# Substitutions in a minibinder against an acyl-CoA thioesterase

The target was an acyl-CoA thioesterase from Halobacteria.

Target sequence: MDHPDLHYESAVEVRYSDLDTFGHVNNAVYATLCEEARVDYFRDVFDLGVHDISFVVARMELDYRKAIPDVGDVTIAVGITGFGRTSFTMGYELRYGDDVVATAETVQVAVDEAGEPIEVPTEWRDQVAAARTRADDA

Starting binder sequence: PPGGFRVTVERFYEDPGDPHPTVRVIVEPLPGVPPEDVEEAMKEALREYPEEVDLFIPLPRDVEVRPRLQ

The predicted pose of the binder on its target:
């Protein structure tokens, strides 16, 4: 995929329990793979654990392009592609071997403990820019 | 399941003070894909996404689903 904003890469293993009766990965698993990649991104780019920030997923688009035909690693290129005041957009490209099997986009809204929208941490813009620069220099 | 389709899930609050969001799920063929080629796959994906949405967002089980096959 030619999406330069997707500079971070995660690998998530698909197991036998993820396969349907026809031997293909269940459609529901694709969204789970995106979530796993997002968690890895937050950990590695922001140094944040799953409980260190609250957000709700306001929108998800998932394009199913090819079935994942077996167990093994799915490689997910992921990154933040845009910022609003209280929201941020992430893009995803899922590969199995050389095949792009899916692409996705999510919009997250940062929230407080009461579920009210709050501003995205201001330092995130610089952290994302730094992560992108490191990927470009590698 | 064969590829060639998109699923969109949107979560939004229509009424102030209502803690239960409305969840909209749209399933449609990707551009250039005949709907008949992906109809069965889209139906199967639709059956899975209300439960998948519940896993990511604690939402009411009464989710409106609007397939977009045109």
């Amino acid at each position: 995929m030619d999406h330069p904003d997707l500079h971070y890469e995660s690998a998530v293993e698909v197991r036998y329990s993820d396969l349907d009766t026809f031997g293909h990965v269940n459609n529901a698993v694709y969204a789970t793979l995106c979530e796993e990649a997002r968690v890895d991104y937050f950990r590695d780019v922001f140094d944040l654990g799953v409980h260190d920030i609250s957000f709700v997923v306001a929108r998800m688009e998932l394009d199913y392009r090819k079935a994942i035909p077996d167990v093994g690693d799915v490689t997910i290129a992921v990154g933040i592609t845009g910022f609003g005041r209280t929201s941020f957009t992430m893009g995803y490209e899922l590969r199995y071997g050389d095949d792009v099997v899916a692409t996705a986009e999510t919009v997250q809204v940062a929230v407080d403990e009461a579920g009210e929208p709050i501003e995205v941490p201001t330092e995130w813009r610089d952290q994302v820019a730094a992560a992108r620069t490191r990927a470009d220099d590698a | 399941p064969p590829g060639g389709f998109r699923v969109t899930v949107e979560r939004f609050y229509e009424d102030p003070g209502d803690p239960h969001p409305t969840v909209r799920v749209i399933v449609e063929p990707l551009p250039g894909v005949p709907p008949e080629d992906v109809e069965e796959a889209m139906k199967e994906a639709l059956r899975e996404y209300p439960e998948e949405v519940d896993l990511f967002i604690p939402l009411p089980r009464d989710v409106e689903v609007r397939p977009r096959l045109q």

All structures and binding outcomes here came from computational prediction, and none was measured.

## Step 1: P2F and E48Q

Relative to the starting design, which served as the first template, P2F with E48Q was predicted to disfavor complex formation. Binder loop residue P2 had no lasting contact, and F2 only grazed target N27. In the binder's helix, E48 had hydrogen-bonded to the backbone of target A28, whereas Q48 lay against target N27 and bonded to it. The binder also shifted, and neither substitution could be blamed alone.

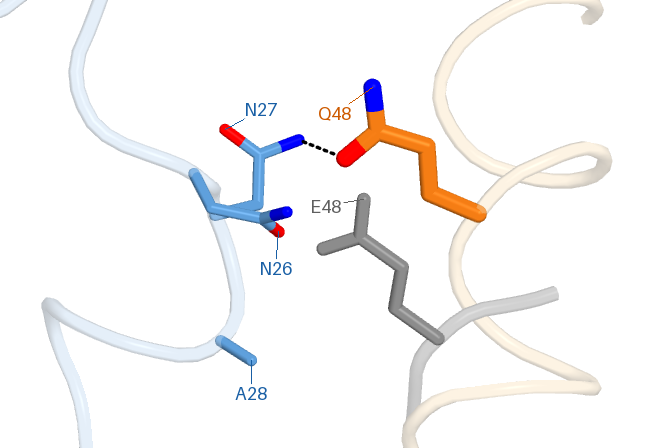
E48Q beside target N26, N27 and A28, with the old side chain gray, the new one orange and target residues blue. Here and below, any dashes link polar atoms that lie close in one sampled model; the text goes by what most predictions agree on, which may be fewer bonds.

## Step 2: R6P, R11I and F56L

Within the binder, R6P, R11I and F56L greatly decreased predicted affinity. On the binder's first strand, R6 had formed a salt bridge with target D63, and R11 had paired its backbone with target A58. Binder loop residue F56 had rested on target A31. The variant could not be placed reliably. Proline lacks an amide hydrogen and may have disrupted the strand, although its effect was not isolated.

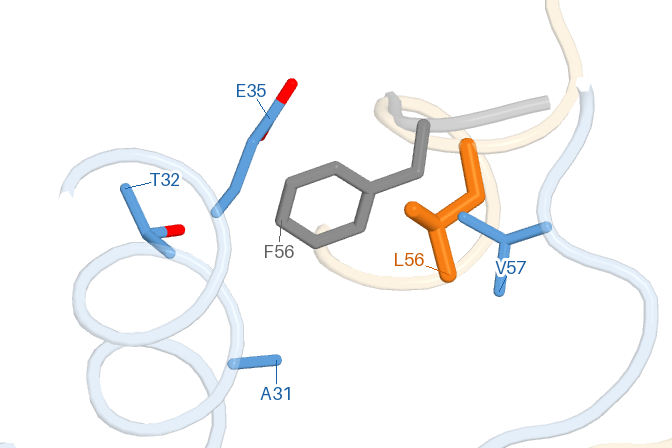
F56L with target A31, T32, E35 and V57.

## Step 3: R6S and F56H

When R6S and F56H were introduced, the computed verdict was impaired binding. The binder sat differently, with S6 against target A58, whereas R6 had met target E61 and D63. Binder H56 did not keep the phenylalanine's contact with target A31. Losing a positive charge beside acidic residues plausibly helped dislodge the strand.

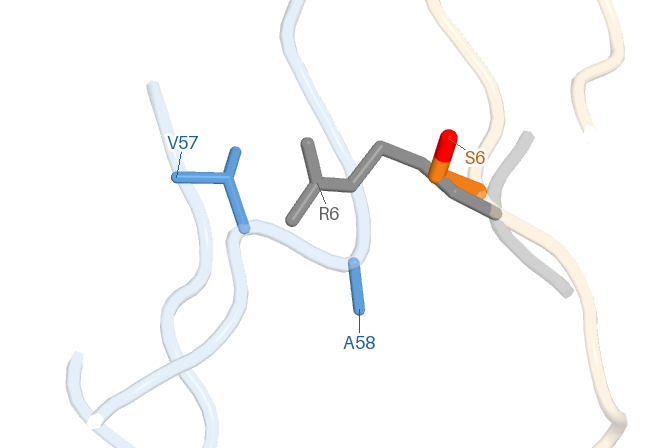
R6S with target V57 and A58, the old binder superimposed on the new pose.

## Step 4: V9W, A41Y and E48N

For predicted binding, V9W, A41Y and E48N together were highly detrimental. Binder V9 had paired its backbone with target M60, while binder A41 had brushed target N27 and binder E48 had bonded to the backbone of target A28. No dependable arrangement emerged for the variant, so crowding by the new aromatic rings remained only a possibility.

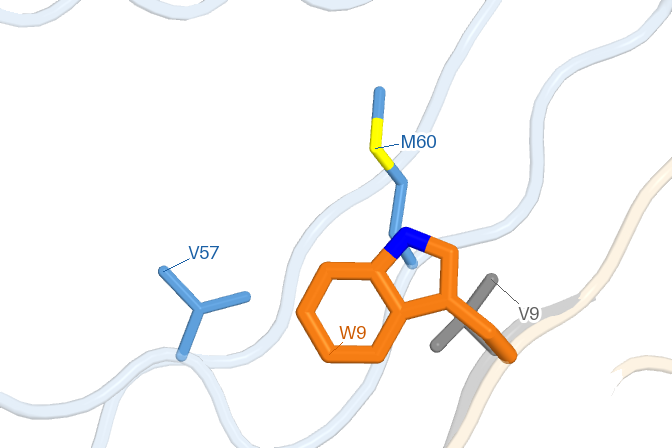
V9W with target V57 and M60.

## Step 5: Y49W and E52R

With Y49W and E52R, the binder was expected to bind more tightly. In its helix, Y49 had leaned on target Y64 and hydrogen-bonded to it. W49 kept a hydrogen bond to that tyrosine and settled against A28 and A31 of the target's helix. Binder R52 touched target A28, as the glutamate had. The broad indole probably covered the small alanines better, though the reversed charge could also have helped. This variant became the template.

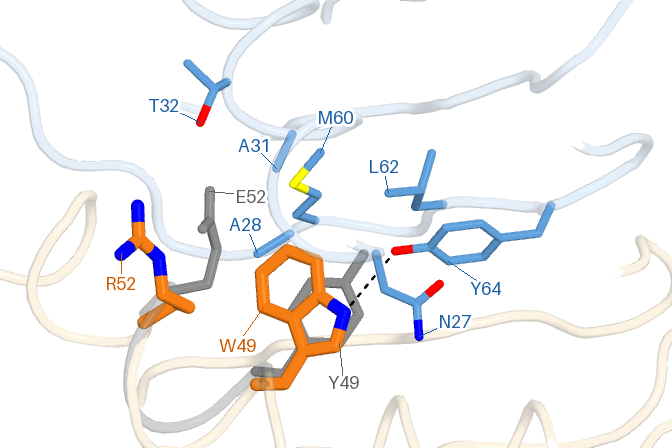
Y49W and E52R with target N27, A28, A31, T32, M60, L62 and Y64.

## Step 6: E10D and L30Q

The modelled interaction of the E10D and L30Q variant lost strength against the template. On the binder's strand, D10 preserved the salt bridge to target R59 but lost the longer glutamate's close packing there. In a binder loop, Q30 stayed against target D63 and added a hydrogen bond to the backbone of target Y64. That bond apparently could not offset the shorter acid, the missing leucine, or both.

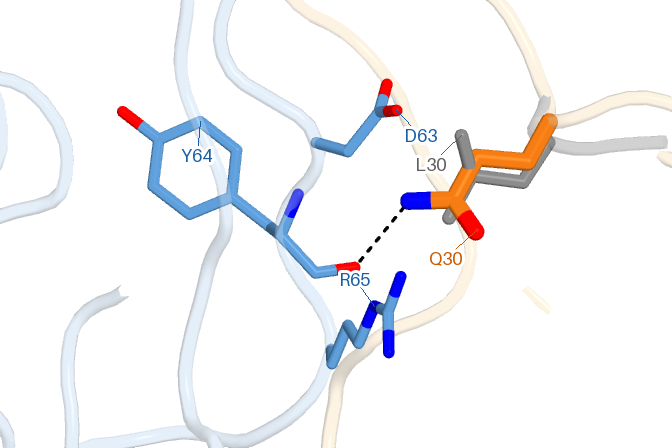
L30Q with target D63, Y64 and R65.

## Step 7: P1E and L30G

Relative to the template, P1E with L30G was predicted to strongly disfavor complex formation. Binder P1 had only skimmed target residues including H24, N27 and A67, while binder L30 had rested on target D63. The variant's placement was too uncertain to supply an explanation, although glycine would remove the leucine's packing and could loosen the loop.

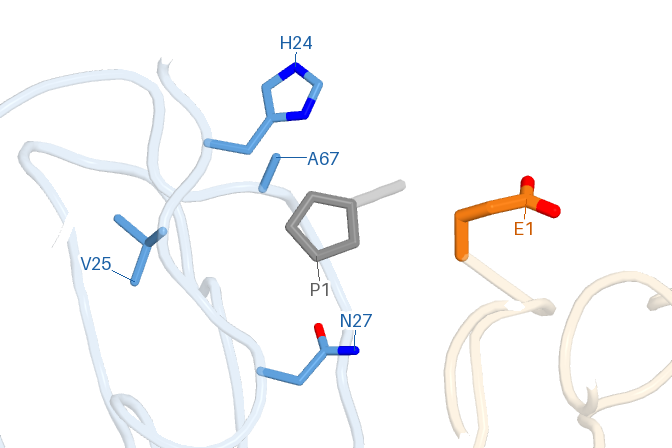
P1E with target H24, V25, N27 and A67, the variant superimposed on the earlier design's pose.

## Step 8: V9M and E44L

The V9M and E44L substitutions sharply decreased the binder's computed affinity. Binder M9 kept the backbone pairing with target M60 and added packing against it. In the binder's helix, L44 removed a negative charge near target D20 but scarcely reached target N27. Binder R11 gained a bond to the backbone of target V57, while binder W49 left target A31. The local changes looked harmless, so the cost may have lain in how the helix was seated.

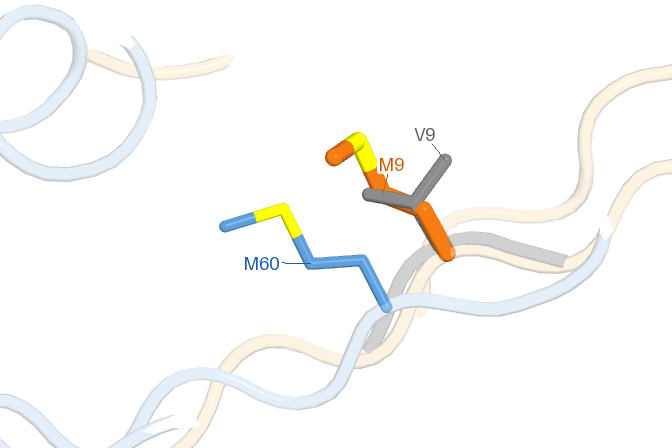
V9M with target M60.

## Step 9: P1S, V9M and E44Y

With P1S, V9M and E44Y introduced, the predicted verdict was severe impairment. Binder S1 made no persistent contact, M9 again pressed on target M60, and binder Y44 merely brushed target D20, H24 and N27. Binder R47 and E48 gained contact with target F22 and D20, respectively. However, binder W49 lost its hold on target A28, A31 and Y64, which probably outweighed those gains.

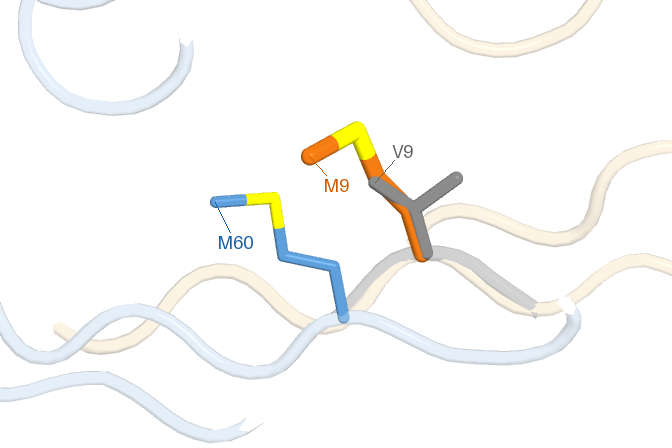
V9M beside target M60.

## Step 10: T8V, R11Y and E48Q

For modelled binding, T8V, R11Y and E48Q together were beneficial. Binder V8 settled against target E61, which the threonine had only grazed. Binder Y11 kept the backbone pairing with target A58 and spread across target V57, A58 and R59. Binder Q48 retained contact with target N26 and the N27 backbone, and added a hydrogen bond to target D20, an acid better suited to an amide than to glutamate.

Binder Y13 also engaged target V56 and V57, and binder V9 closed against target M60, although binder R6 and W49 lost some packing. Since E48Q had been part of a losing pair in step 1, its value may have depended on its surroundings. All three substitutions entered the template.

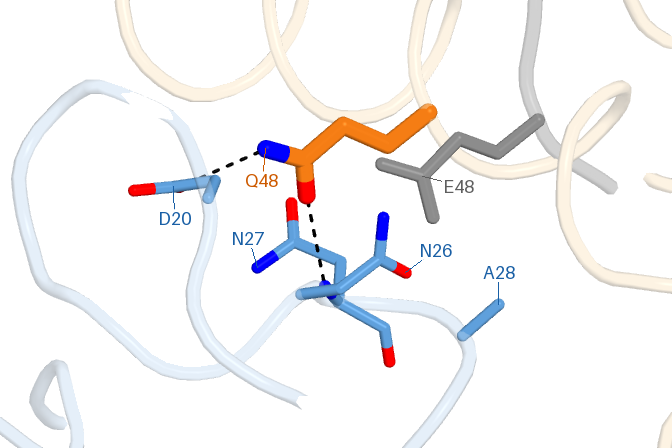
E48Q with target D20, N26, N27 and A28.

## Step 11: V7H and R52V

The predicted interaction of the V7H and R52V variant was weaker than the template's. Binder H7 kept the strand's contacts with target L62 and Y64 and added a hydrogen bond to Y64. Binder W49 lost its own bond to that tyrosine, suggesting competition, and parted from target N27 and L62. Binder V52 still touched target A28 but lacked the arginine's reach to target N26 and the S17 backbone.

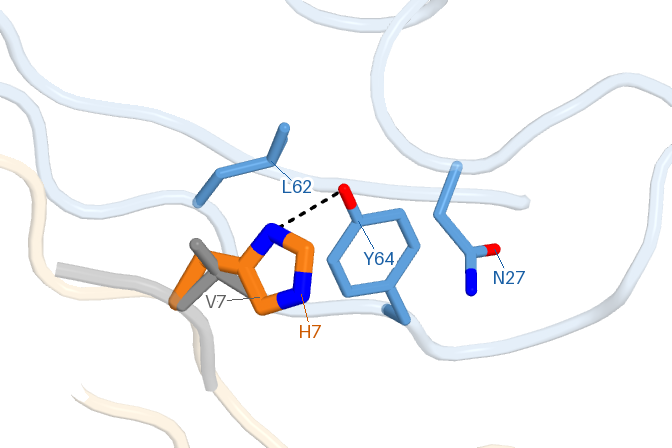
V7H with target N27, L62 and Y64.

## Step 12: P2F and E44R

The binder carrying P2F and E44R was expected to bind more tightly. Binder P2 had hardly reached target R65, whereas F2 lay against target N27, K66 and A67. Binder R44 replaced an acid near target D20, rested on target F22 and hydrogen-bonded to target H24. Binder W49 regained target A31, while binder F56 left target T32. Relief of repulsion and broader packing were both plausible contributors, and both substitutions joined the template.

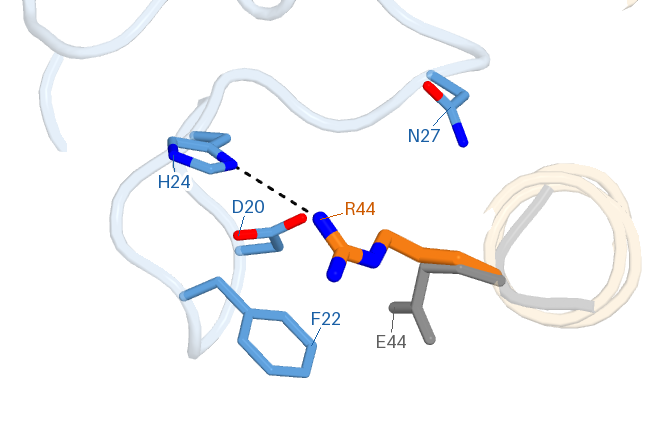
E44R with target D20, F22, H24 and N27.

## Step 13: F5Y and Q48R

Relative to the template, F5Y with Q48R seemed in the prediction to greatly disfavor complex formation. Binder Y5 kept the strand's contacts with target Y64 and added a hydrogen bond to target N27. Binder R48 bonded to target T21, abandoning the glutamine's network with target D20, N26 and N27. Despite new contacts elsewhere, the binder's helix lost packing against target N27, A28 and A31. Arginine may have been too long for this site.

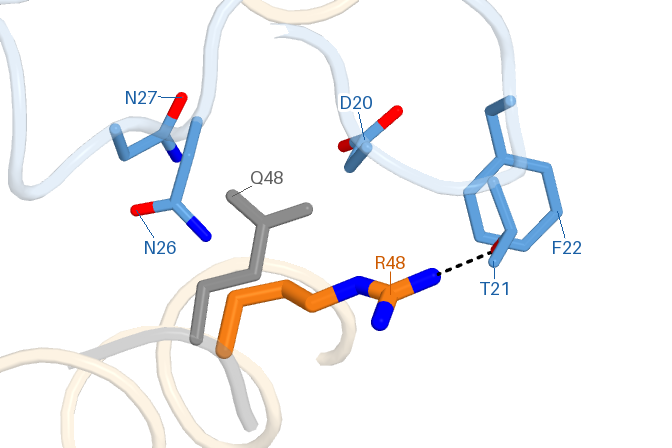
Q48R with target D20, T21, F22, N26 and N27.

## Step 14: Y11R and Q48I

Within the binder, Y11R and Q48I markedly decreased modelled affinity. Binder R11 hydrogen-bonded to the backbones of target V57 and A58 but lacked the tyrosine's packing, and binder V9 and Y13 lost contacts along the same target strand. Binder I48 touched target N27, but its nonpolar side chain could not replace the glutamine's hydrogen bonds. Both strand and helix therefore appeared to suffer.

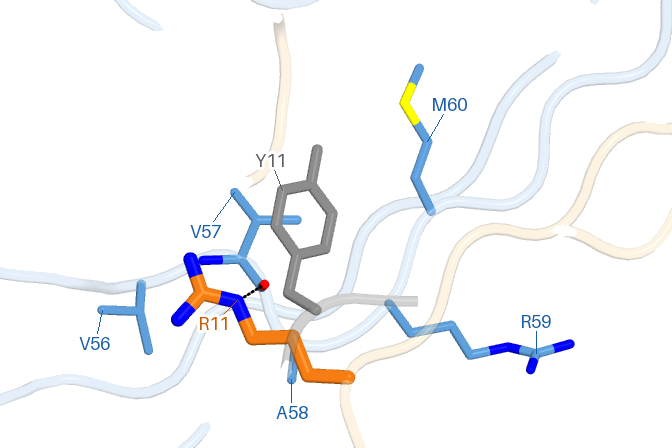
Y11R with target V56, V57, A58, R59 and M60.

## Step 15: V9I and R52A

When V9I and R52A were introduced, the computed verdict was a large impairment. Binder I9 kept its backbone bond to target M60 but no longer nestled against it, while binder A52 still touched target A28. Binder R44 and Q48 lost their bonds to target H24 and D20, respectively, and binder A45 left target N27. The disturbance thus seemed to extend beyond the substituted sites.

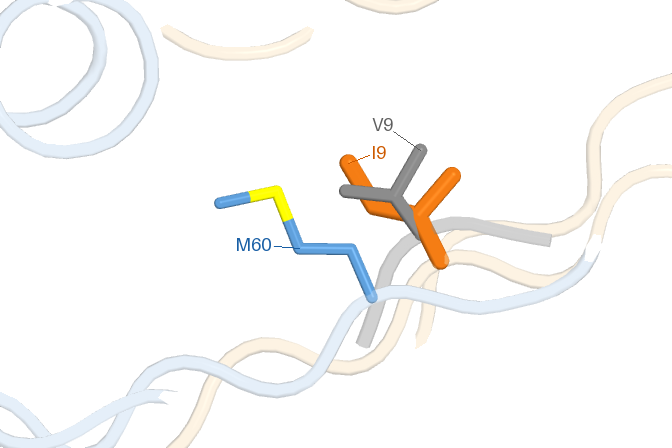
V9I with target M60.

## Step 16: V9I, D15G and E28T

For predicted binding, V9I, D15G and E28T were detrimental. Binder positions 15, in a loop, and 28, in the second strand, had no stable target contact before or after. Binder I9 again lost packing with target M60, and binder R44 and W49 lost their respective bonds to target H24 and Y64. The repetition suggested that even an extra methyl group fitted poorly, although V9I was never tested alone.

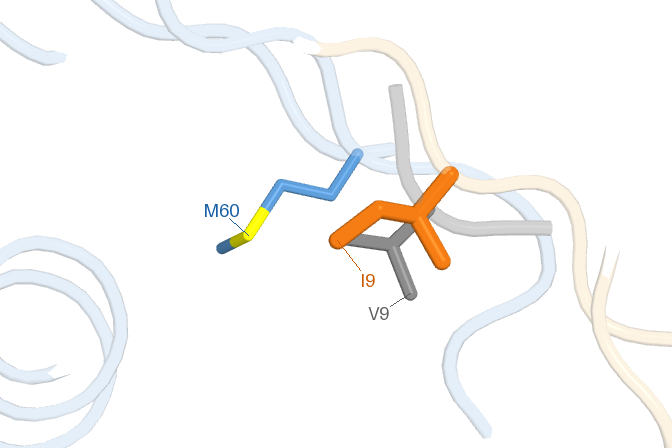
V9I beside target M60.

## Step 17: R6E and Y11R

With R6E and Y11R, the binder was expected to bind much less tightly. Binder R6 had formed salt bridges with target E61 and D63, and binder Y11 had covered target V57 through R59. The variant adopted another orientation, in which neither new residue held on to the target. Placing glutamate opposite acids probably turned attraction into repulsion, compounding the loss of the ring.

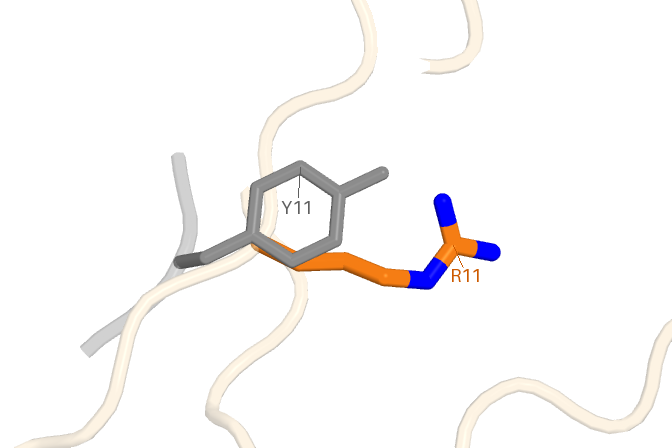
Y11R with the old binder superimposed on the new pose, and no target residue near enough to draw.

## Step 18: F2V and V7N

The modelled interaction of the F2V and V7N variant lost much strength against the template. The smaller binder V2 reached target A67 but no longer N27 or K66. Binder N7 kept the valine's contacts with target L62 and Y64 and added a hydrogen bond to Y64. Binder P16, R44 and W49 lost contacts with target E116, H24 and N27, respectively. As with histidine, a polar residue at position 7 seemed to offer too little to offset losses elsewhere.

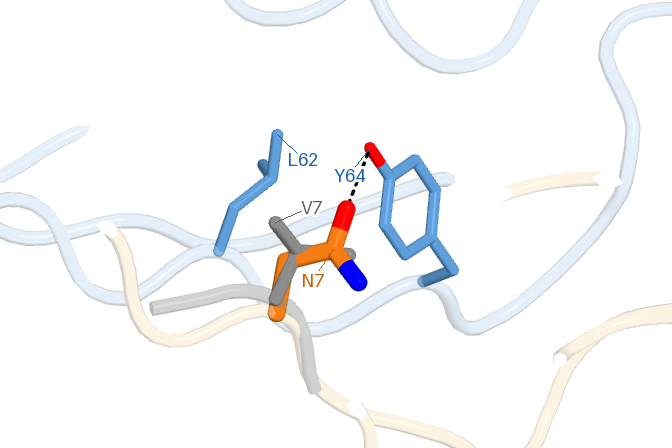
V7N with target L62 and Y64.

## Step 19: F5M and Y11Q

Relative to the template, F5M with Y11Q was predicted to disfavor complex formation. Binder M5 preserved the contacts with target Y64. Binder Q11 lay against target V57 and A58 and bonded to their backbones, but missed target R59. As in step 14, binder V9 lost packing with target M60, and binder Y13 left target V56 and V57. The ring at position 11 may therefore have helped seat its neighbors.

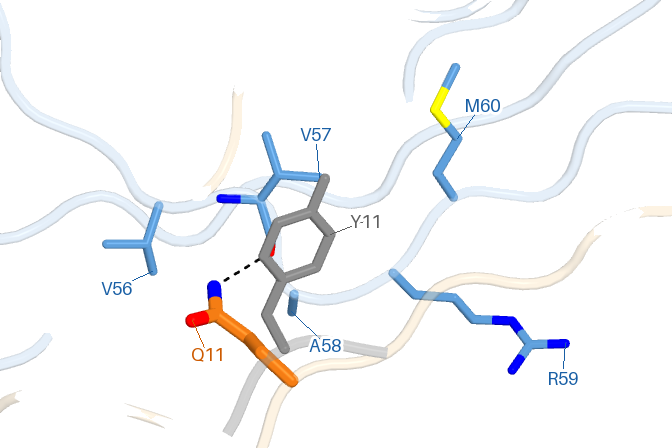
Y11Q with target V56, V57, A58, R59 and M60.

## The resulting design

The best design was the template from step 12, carrying P2F, T8V, R11Y, E44R, E48Q, Y49W and E52R. It was predicted to bind far better than the starting design, and its interface was modelled with confidence.

Final sequence: PFGGFRVVVEYFYEDPGDPHPTVRVIVEPLPGVPPEDVEEAMKRALRQWPERVDLFIPLPRDVEVRPRLQ

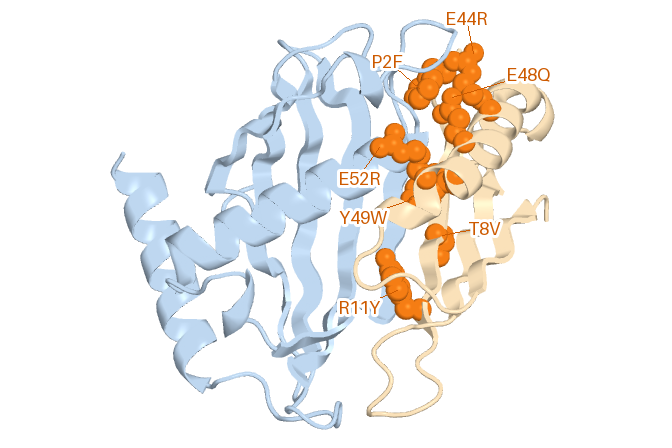
The whole final complex, with the target pale blue, the binder pale orange and side chains that differ from the start as orange spheres.

## What the predictions favored

The predictions favored a binder strand whose backbone paired with target A58, M60, L62 and Y64. Its charges complemented the target's, with binder R6 facing target E61 and D63, and binder E10 facing target R59. The preferred strand had phenylalanine at position 5, compact valines at 7, 8 and 9, and tyrosine at 11. Binder loop residues F2, Y13 and L30 added bulky packing alongside it.

On the binder's helix, the predictions favored a large aromatic W49 over target A28 and A31, hydrogen-bonded to target Y64. They also favored a neutral amide, binder Q48, between target D20 and N27, and a long positive side chain, binder R44, beside target F22 and H24.

Designs fared worse when they removed binder R6 or L30, enlarged V9, made position 7 polar, or gave up Y11 or Q48. Because substitutions always came in groups, these preferences remained inferences. Across the steps, an added hydrogen bond did not rescue predicted binding when the established contacts of strand or helix came apart.